Side-chain requirements of a nanobody against TusB

A tyrosine on one helix of the target, close to a pair of valines, offers a binder both an aromatic face and a hydroxyl group. The target is TusB, a sulfurtransferase complex subunit from Actinomycetota, and the binder is a 120-residue nanobody. All structures and binding effects described here are predicted by computation, not measured.

The target sequence is: MATVCLSALPSGDTMRRNRLLNLTRSLASKDNVSLVLYGDGVYNLINGSQAAAEMAEAPVTIYAIAEDIELRGLAGKIVSQAQQVDYGKVVDLVMEADHTITGL

The starting nanobody is: EVQLVESGGGLVQPGGSLRLSCTTSTSSYSTLYTGWYRQAPGKQRELVASIWYGDVKKYADSMKGRFTISRDNARNTVFLEMNNLTTEDTAVYYCNAILENADFIVRLYWGQGTQVTVSS

Backbone model:
């Protein structure tokens, strides 16, 4: 089964990040899990940050929205473990997934 | 049941303009994404314009400067304004949307399409 998690959680919210990562680990034990970070959620992927190190260890495929990265001036600053994609990829992921959740 | 309804299509002469509307049947869902696509006979469906959370807009390169996407939250409607139309813009135009319900479940919905015909 395939599950897509969409998240715009702020990078400074360590408790919500921990909940998201724990959920993704639990889901990944049984499913193919994709995590899509959008909006301000892309700040969790800045190379060299603690948030990015935690995200990189999650057993999931990580996507980051290129448009949100560009608008925030983060070009070239995002960890290589995150695939930078446009919103068209999000549409494809949601269309193909068995479950899609947000609000984490 | 949630539905997306396109309207505003029709016949227009080259150089003309049309405004397409994509209306969501309920206001109880949050919209994360609305995209406008088109499909000409024998061709693959292609993205024309999209509007994402935070009013982030994207246009296919061939439509930049001619097409404008906008949102009216009070009417649960996303518009596509199409200017300087040519016969190459003739297609069925579809909207889709990624909607979130109150339980944070997200689904993709497609409209049924509206025909745009550009002809002398």
């Amino acid at each position: 089964m395939a599950t897509v998690c969409l998240s715009a959680l702020p990078s400074g919210d360590t408790m919500r990040r921990n909940r998201l990562l724990n959920l993704t680990r639990s889901l990944a034990s049984k499913d193919n899990v994709s995590l899509v970070l959008y909006g301000d959620g892309v700040y969790n992927l800045i190379n060299g940050s603690q948030a990015a190190a935690e995200m990189a260890e999650a057993p999931v495929t990580i996507y980051a929205i290129a448009e949100d990265i560009e608008l925030r001036g983060l070009a070239g600053k995002i960890v290589s473990q995150a695939q930078q994609v446009d919103y068209g990829k999000v549409v494809d992921l949601v269309m193909e997934a068995d479950h899609t959740i947000t609000g984490l | 049941e949630v539905q997306l309804v396109e309207s505003g299509g029709g016949l227009v002469q080259p150089g003309g303009s049309l405004r397409l509307s994509c209306t969501t049947s309920t206001s109880s869902y949050s919209t994360l994404y609305t995209g406008w696509y088109r499909q000409a006979p024998g061709k693959q469906r292609e993205l024309v314009a999209s509007i994402w959370y935070g009013d982030v807009k994207k246009y296919a390169d061939s439509m930049k400067g001619r097409f404008t996407i906008s949102r009216d939250n009070a009417r649960n409607t996303v518009f596509l304004e199409m200017n300087n139309l040519t016969t190459e813009d003739t297609a069925v135009y579809y909207c889709n949307a990624i909607l979130e319900n109150a339980d944070f479940i997200v689904r993709l919905y497609w409209g049924q399409g509206t025909q745009v015909t550009v002809s002398s």

Numbering runs sequentially along each chain, without an antibody scheme. At the start, the binder's CDR1 and CDR2 lie against target Tyr87 and its surroundings, while CDR3 covers target Val91 and Met95 and forms backbone hydrogen bonds with the strand bearing Thr100 and Thr102. Each variant is compared with the reference, the best design up to that point.

Once p.Lys58His + p.Phe104Gln is in the sequence, predicted affinity is much lower. In the reference, Lys58 of CDR2 forms a salt bridge with target Asp86, and Phe104 of CDR3 bonds through its backbone to target Thr102. The variant has no reliable pose. Histidine is shorter than lysine and mostly uncharged, which could cost the salt bridge, but the two mutations cannot be judged separately.

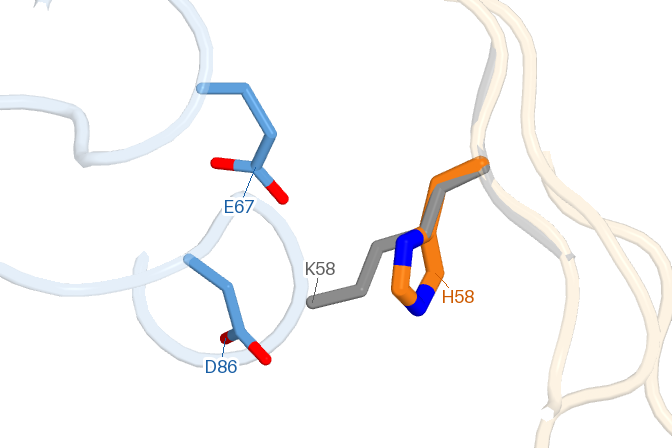
Position 58 in p.Lys58His, overlaid on the reference pose near Glu67 and Asp86, with the old side chain gray, the new one orange and target residues blue. In every panel, a dashed line is a polar contact in that particular model; a bond that most other predictions lack is treated as absent in the text.

If we introduce p.Phe104Met, the model shows looser binding. Methionine rests against target Thr102 and Gly103, but the backbone hydrogen bond to Thr102 is gone. Side-chain packing seems a poor substitute for pairing with this strand.

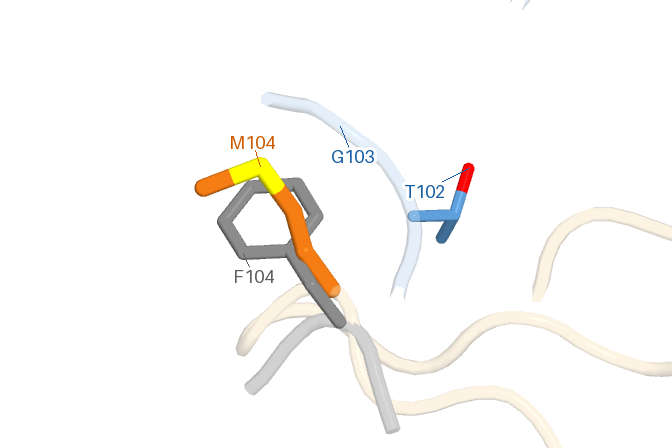
The p.Phe104Met mutation beside target Thr102 and Gly103.

The mutation p.Ile98Val likely makes the nanobody a much looser binder than the reference. Ile98 in CDR3 lies against target Val91, and with valine the complex cannot be modelled with confidence. Only a methyl group is removed, so this hydrophobic contact may depend on the reach of the longer side chain.

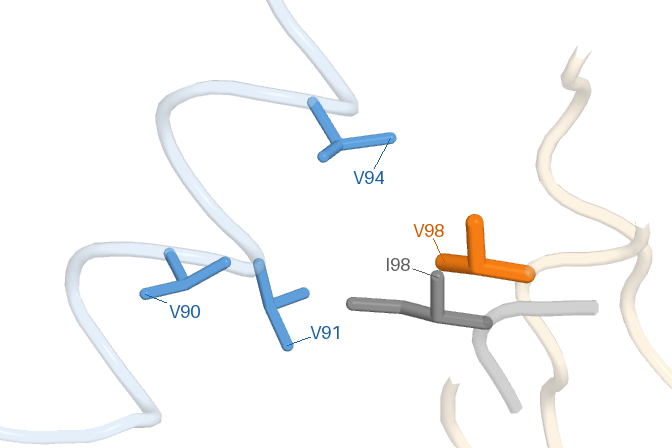
The p.Ile98Val mutation with target Val90, Val91 and Val94.

With p.Tyr53Asp + p.Lys58Gly in place, computed affinity falls sharply. These CDR2 mutations remove the ring that meets target Tyr38 and the charge that pairs with target Asp86, and no dependable pose emerges. Either loss could be responsible, as could the added negative charge or the flexibility of glycine.

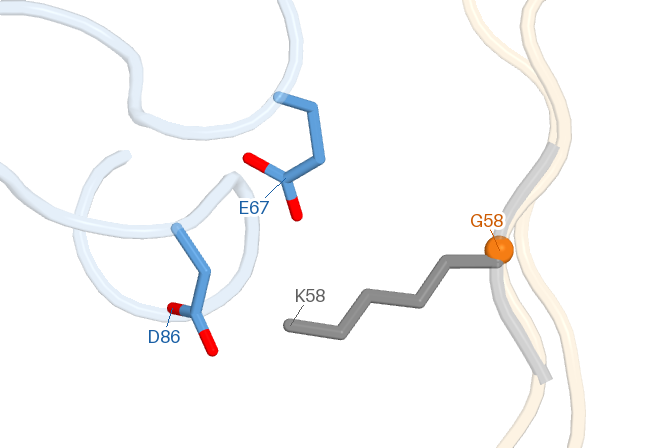
The p.Lys58Gly mutation, overlaid on the reference pose, with target Glu67 and Asp86.

Introducing p.Tyr33Ala gives far tighter predicted binding. Tyr33 in CDR1 touches target Tyr87 and Val91, whereas alanine touches only Tyr87, and the pose shifts. Binder Gly35 gains a backbone hydrogen bond to Tyr87, and framework residues Tyr37 and Leu47 close against the same ring. The Lys58 salt bridge and the contact of Ile98 with Val91 are both lost. The bulky tyrosine probably kept the target's ring from settling against the body of the nanobody. This variant becomes the reference.

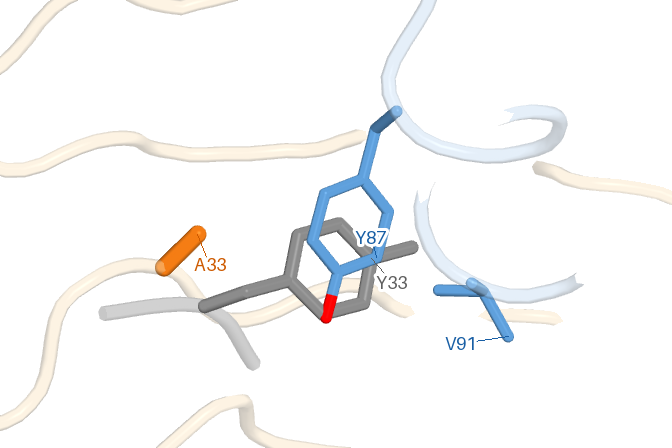
The p.Tyr33Ala mutation with target Tyr87 and Val91.

Relative to this reference, p.Ile105Tyr likely makes a looser binder. Ile105 in CDR3 only grazes target Thr100; tyrosine lies against target Ile101, and binder Val106 gains contact with target Leu6. These additions do not explain the decline, and Ile105 is retained.

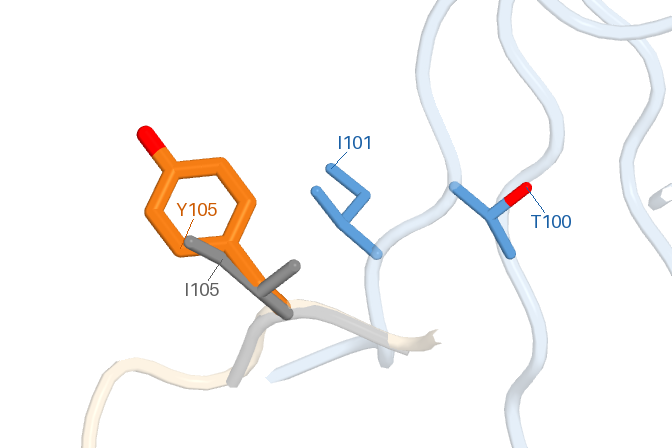
The p.Ile105Tyr mutation beside target Thr100 and Ile101.

Once p.Leu108Phe is present, affinity is expected to be much lower. Leu108 in CDR3 sits against target Val91 and Met95, and the phenylalanine variant has no trustworthy pose. Both side chains are hydrophobic, which suggests that the larger, rigid ring fits this helical surface poorly.

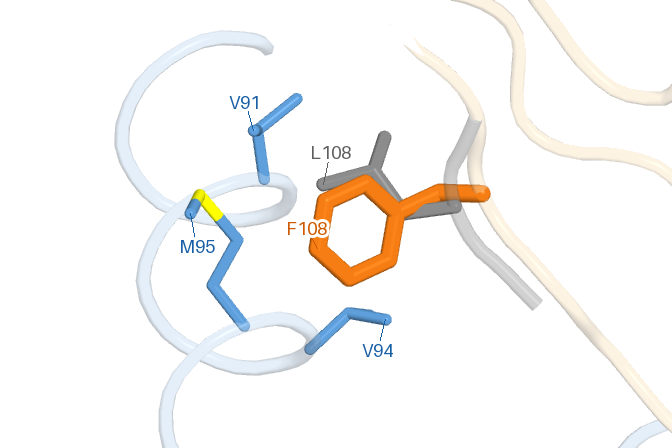
The p.Leu108Phe mutation with target Val91, Val94 and Met95.

If we introduce p.Val106Lys, we see far looser binding in the prediction. Val106 in CDR3 bonds through its backbone to target Thr100 and packs against Thr100 and Ile101. With lysine, the binder's placement becomes uncertain. A compact, branched residue suits strand pairing, whereas lysine would plausibly bring an unpaired charge into a largely nonpolar site.

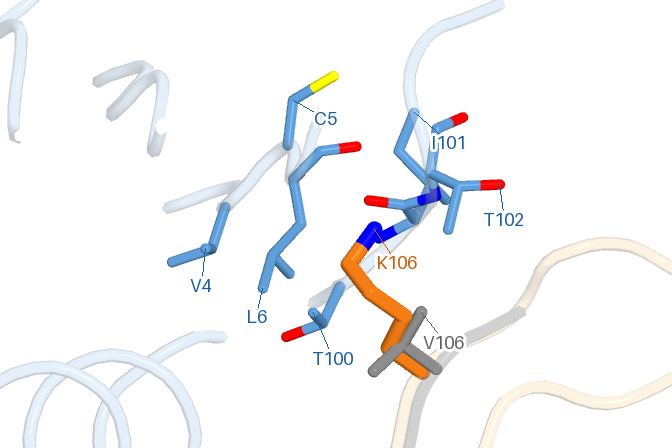
The p.Val106Lys mutation, overlaid on the reference pose, with target Leu6, Thr100, Ile101 and Thr102 among the residues drawn.

The pair p.Thr34Ser + p.Phe104Gly likely makes the nanobody a tighter binder. Position 34 in CDR1 only brushes target Tyr87 with either side chain, and Gly104 keeps the backbone hydrogen bond to target Thr102. That bond evidently needs no aromatic ring, but the contacts do not account for the gain, and neither mutation can be credited alone. Both pass into the new reference.

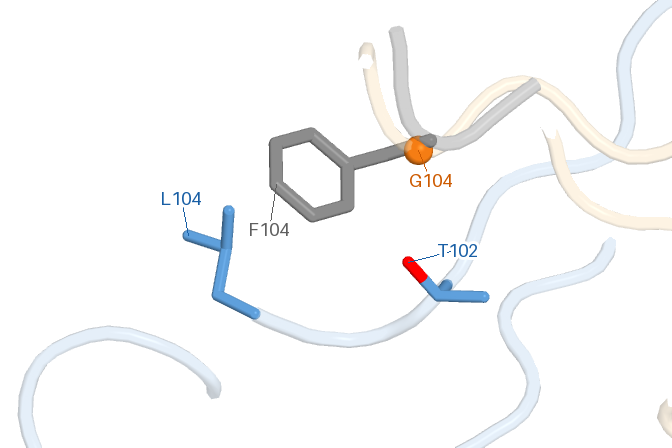
The p.Phe104Gly mutation with Thr102 and Leu104 of the target.

With p.Leu32Ile in the sequence, modelled affinity is higher. Leu32 in CDR1 makes only marginal contact with target Tyr38 and Thr102, whereas isoleucine packs against Tyr38. The two residues are isomers, so branching nearer the backbone probably presents the same hydrophobic bulk better to the ring. The reference now includes Ile32.

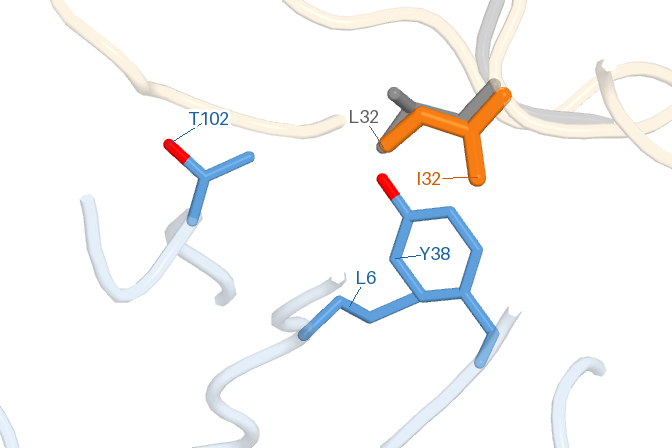
The p.Leu32Ile mutation with target Leu6, Tyr38 and Thr102.

When we introduce p.Ile98Leu, predicted binding holds about steady. In the shifted pose Ile98 lies against target Tyr87; leucine keeps that contact and also reaches target Val94. Elsewhere, binder Val106 trades target Thr102 for Leu6, and binder Trp110 leaves target Met95. The gains and losses appear to cancel, and Ile98 stays.

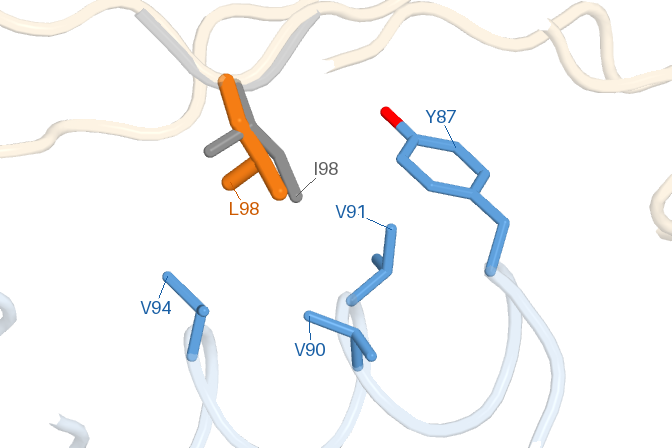
The p.Ile98Leu mutation with target Tyr87, Val90, Val91 and Val94.

The pair p.Tyr53Phe + p.Lys58Ser likely leaves the binder neither tighter nor looser. Position 53 has no persistent target contact with either ring. Lys58 now rests against target Glu67, and serine preserves that contact while adding a hydrogen bond. The reference is unchanged.

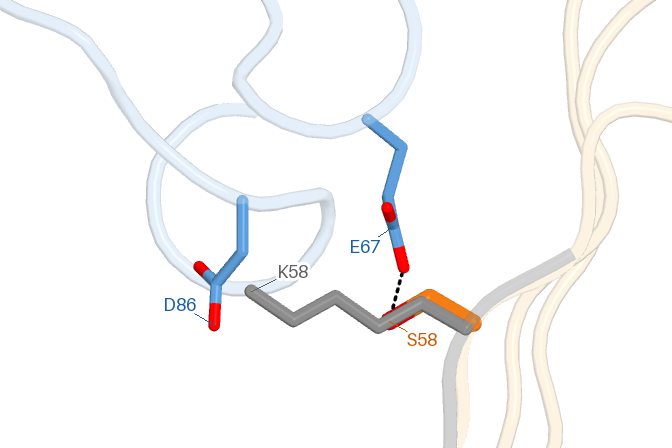
The p.Lys58Ser mutation of the double variant, with target Glu67 and Asp86.

Once p.Lys58Ser is made alone, computed affinity is essentially unchanged. Serine again replaces the lysine contact with packing and a hydrogen bond to target Glu67. A positive charge here therefore seems dispensable in this pose, although serine offers no advantage and is not adopted.

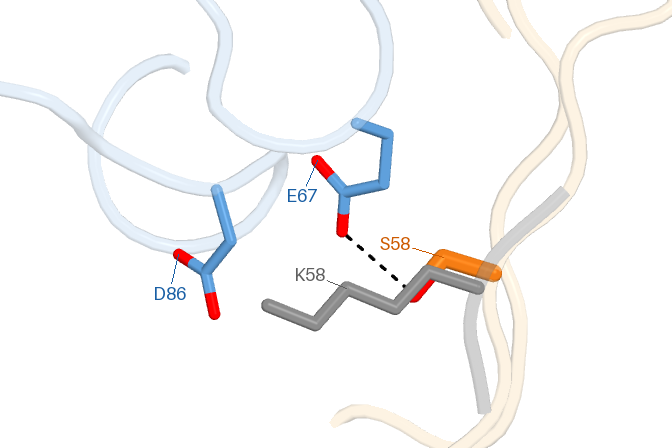
The single p.Lys58Ser mutation with target Glu67 and Asp86.

If we introduce only p.Tyr53Phe, the model shows steady binding. Neither side chain keeps a lasting hold on the target, so the hydroxyl presumably contributes little. The neutral result for the pair thus conceals no opposing effects, and Tyr53 remains.

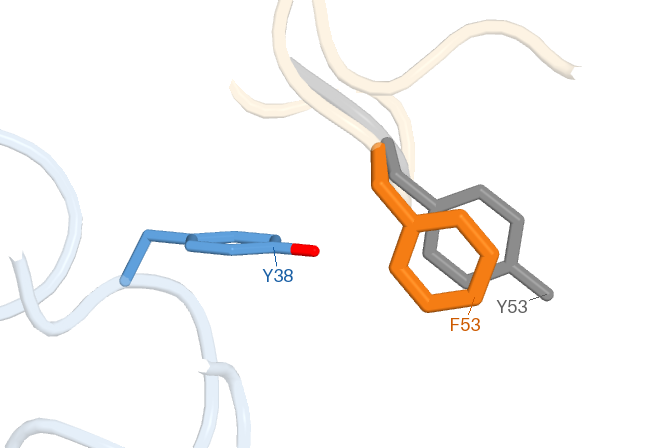
The p.Tyr53Phe mutation near target Tyr38.

The reversion p.Ala33Tyr likely makes a far looser binder than the reference. Ala33 fits against target Tyr87, and restoring the ring leaves no credible pose. This agrees with the earlier inference that Tyr87 needs room here, even with the subsequent mutations in place.

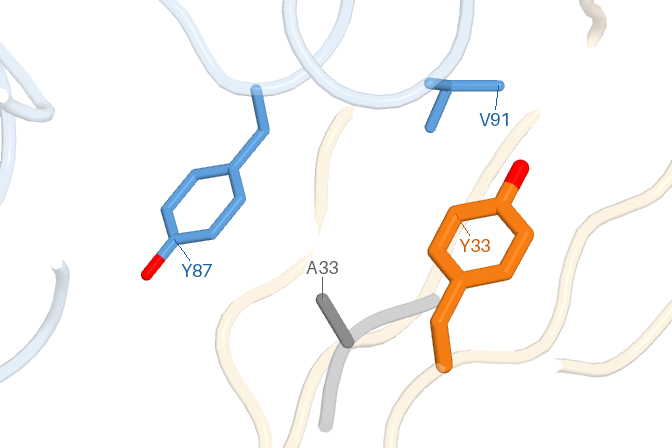
The p.Ala33Tyr mutation with target Tyr87 and Val91.

With p.Gly35Ser in place, predicted affinity is much lower. Gly35 in CDR1 only lightly touches target Tyr87 in the reference, yet the serine variant has no well-defined pose. Even a small side chain may intrude on the space around the ring, or disturb the nanobody's own packing.

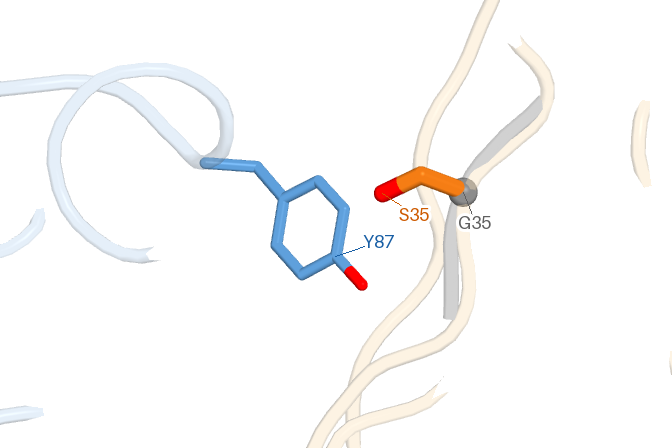
The p.Gly35Ser mutation, overlaid on the reference pose, with target Tyr87.

The best design overall carries p.Leu32Ile + p.Tyr33Ala + p.Thr34Ser + p.Phe104Gly. It is predicted to bind far more tightly than the starting nanobody, and its interface is modelled with confidence.

Its sequence is: EVQLVESGGGLVQPGGSLRLSCTTSTSSYSTIASGWYRQAPGKQRELVASIWYGDVKKYADSMKGRFTISRDNARNTVFLEMNNLTTEDTAVYYCNAILENADGIVRLYWGQGTQVTVSS

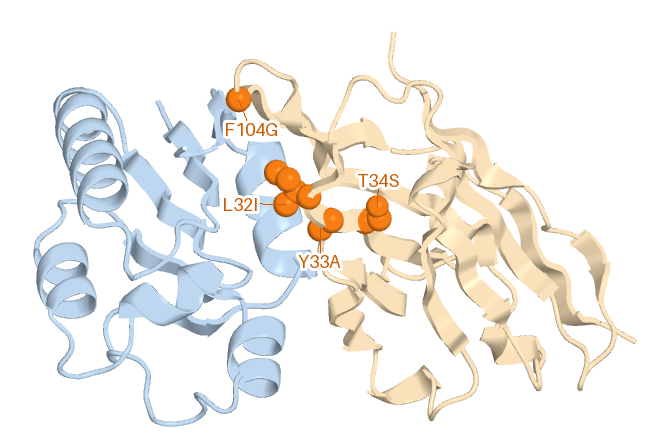
The final complex, with the target pale blue, the binder pale orange and side chains that differ from the start as orange spheres.

The predictions favor, above all, a binder that makes room for target Tyr87. Alanine at binder position 33 and glycine at 35 appear to leave that space, while Leu47, Ser50, Trp52 and Ile98 surround the ring and Asn96 forms a hydrogen bond with it. Beside this pocket, they favor isoleucine at 32 against target Tyr38, and isoleucine or leucine at 98. Binder Leu108 covers target Val91 and Met95, and a compact, nonpolar Val106 lies along the target strand. The backbones of positions 104 and 106 pair with target Thr102 and Thr100, with glycine sufficient at 104.

Positions 53 and 58 are more permissive in the final pose, accepting phenylalanine and serine respectively. The predictions disfavor added bulk at 33, 35, 105 and 108, lysine at 106 and, at least in the starting pose, valine at 98 and methionine at 104.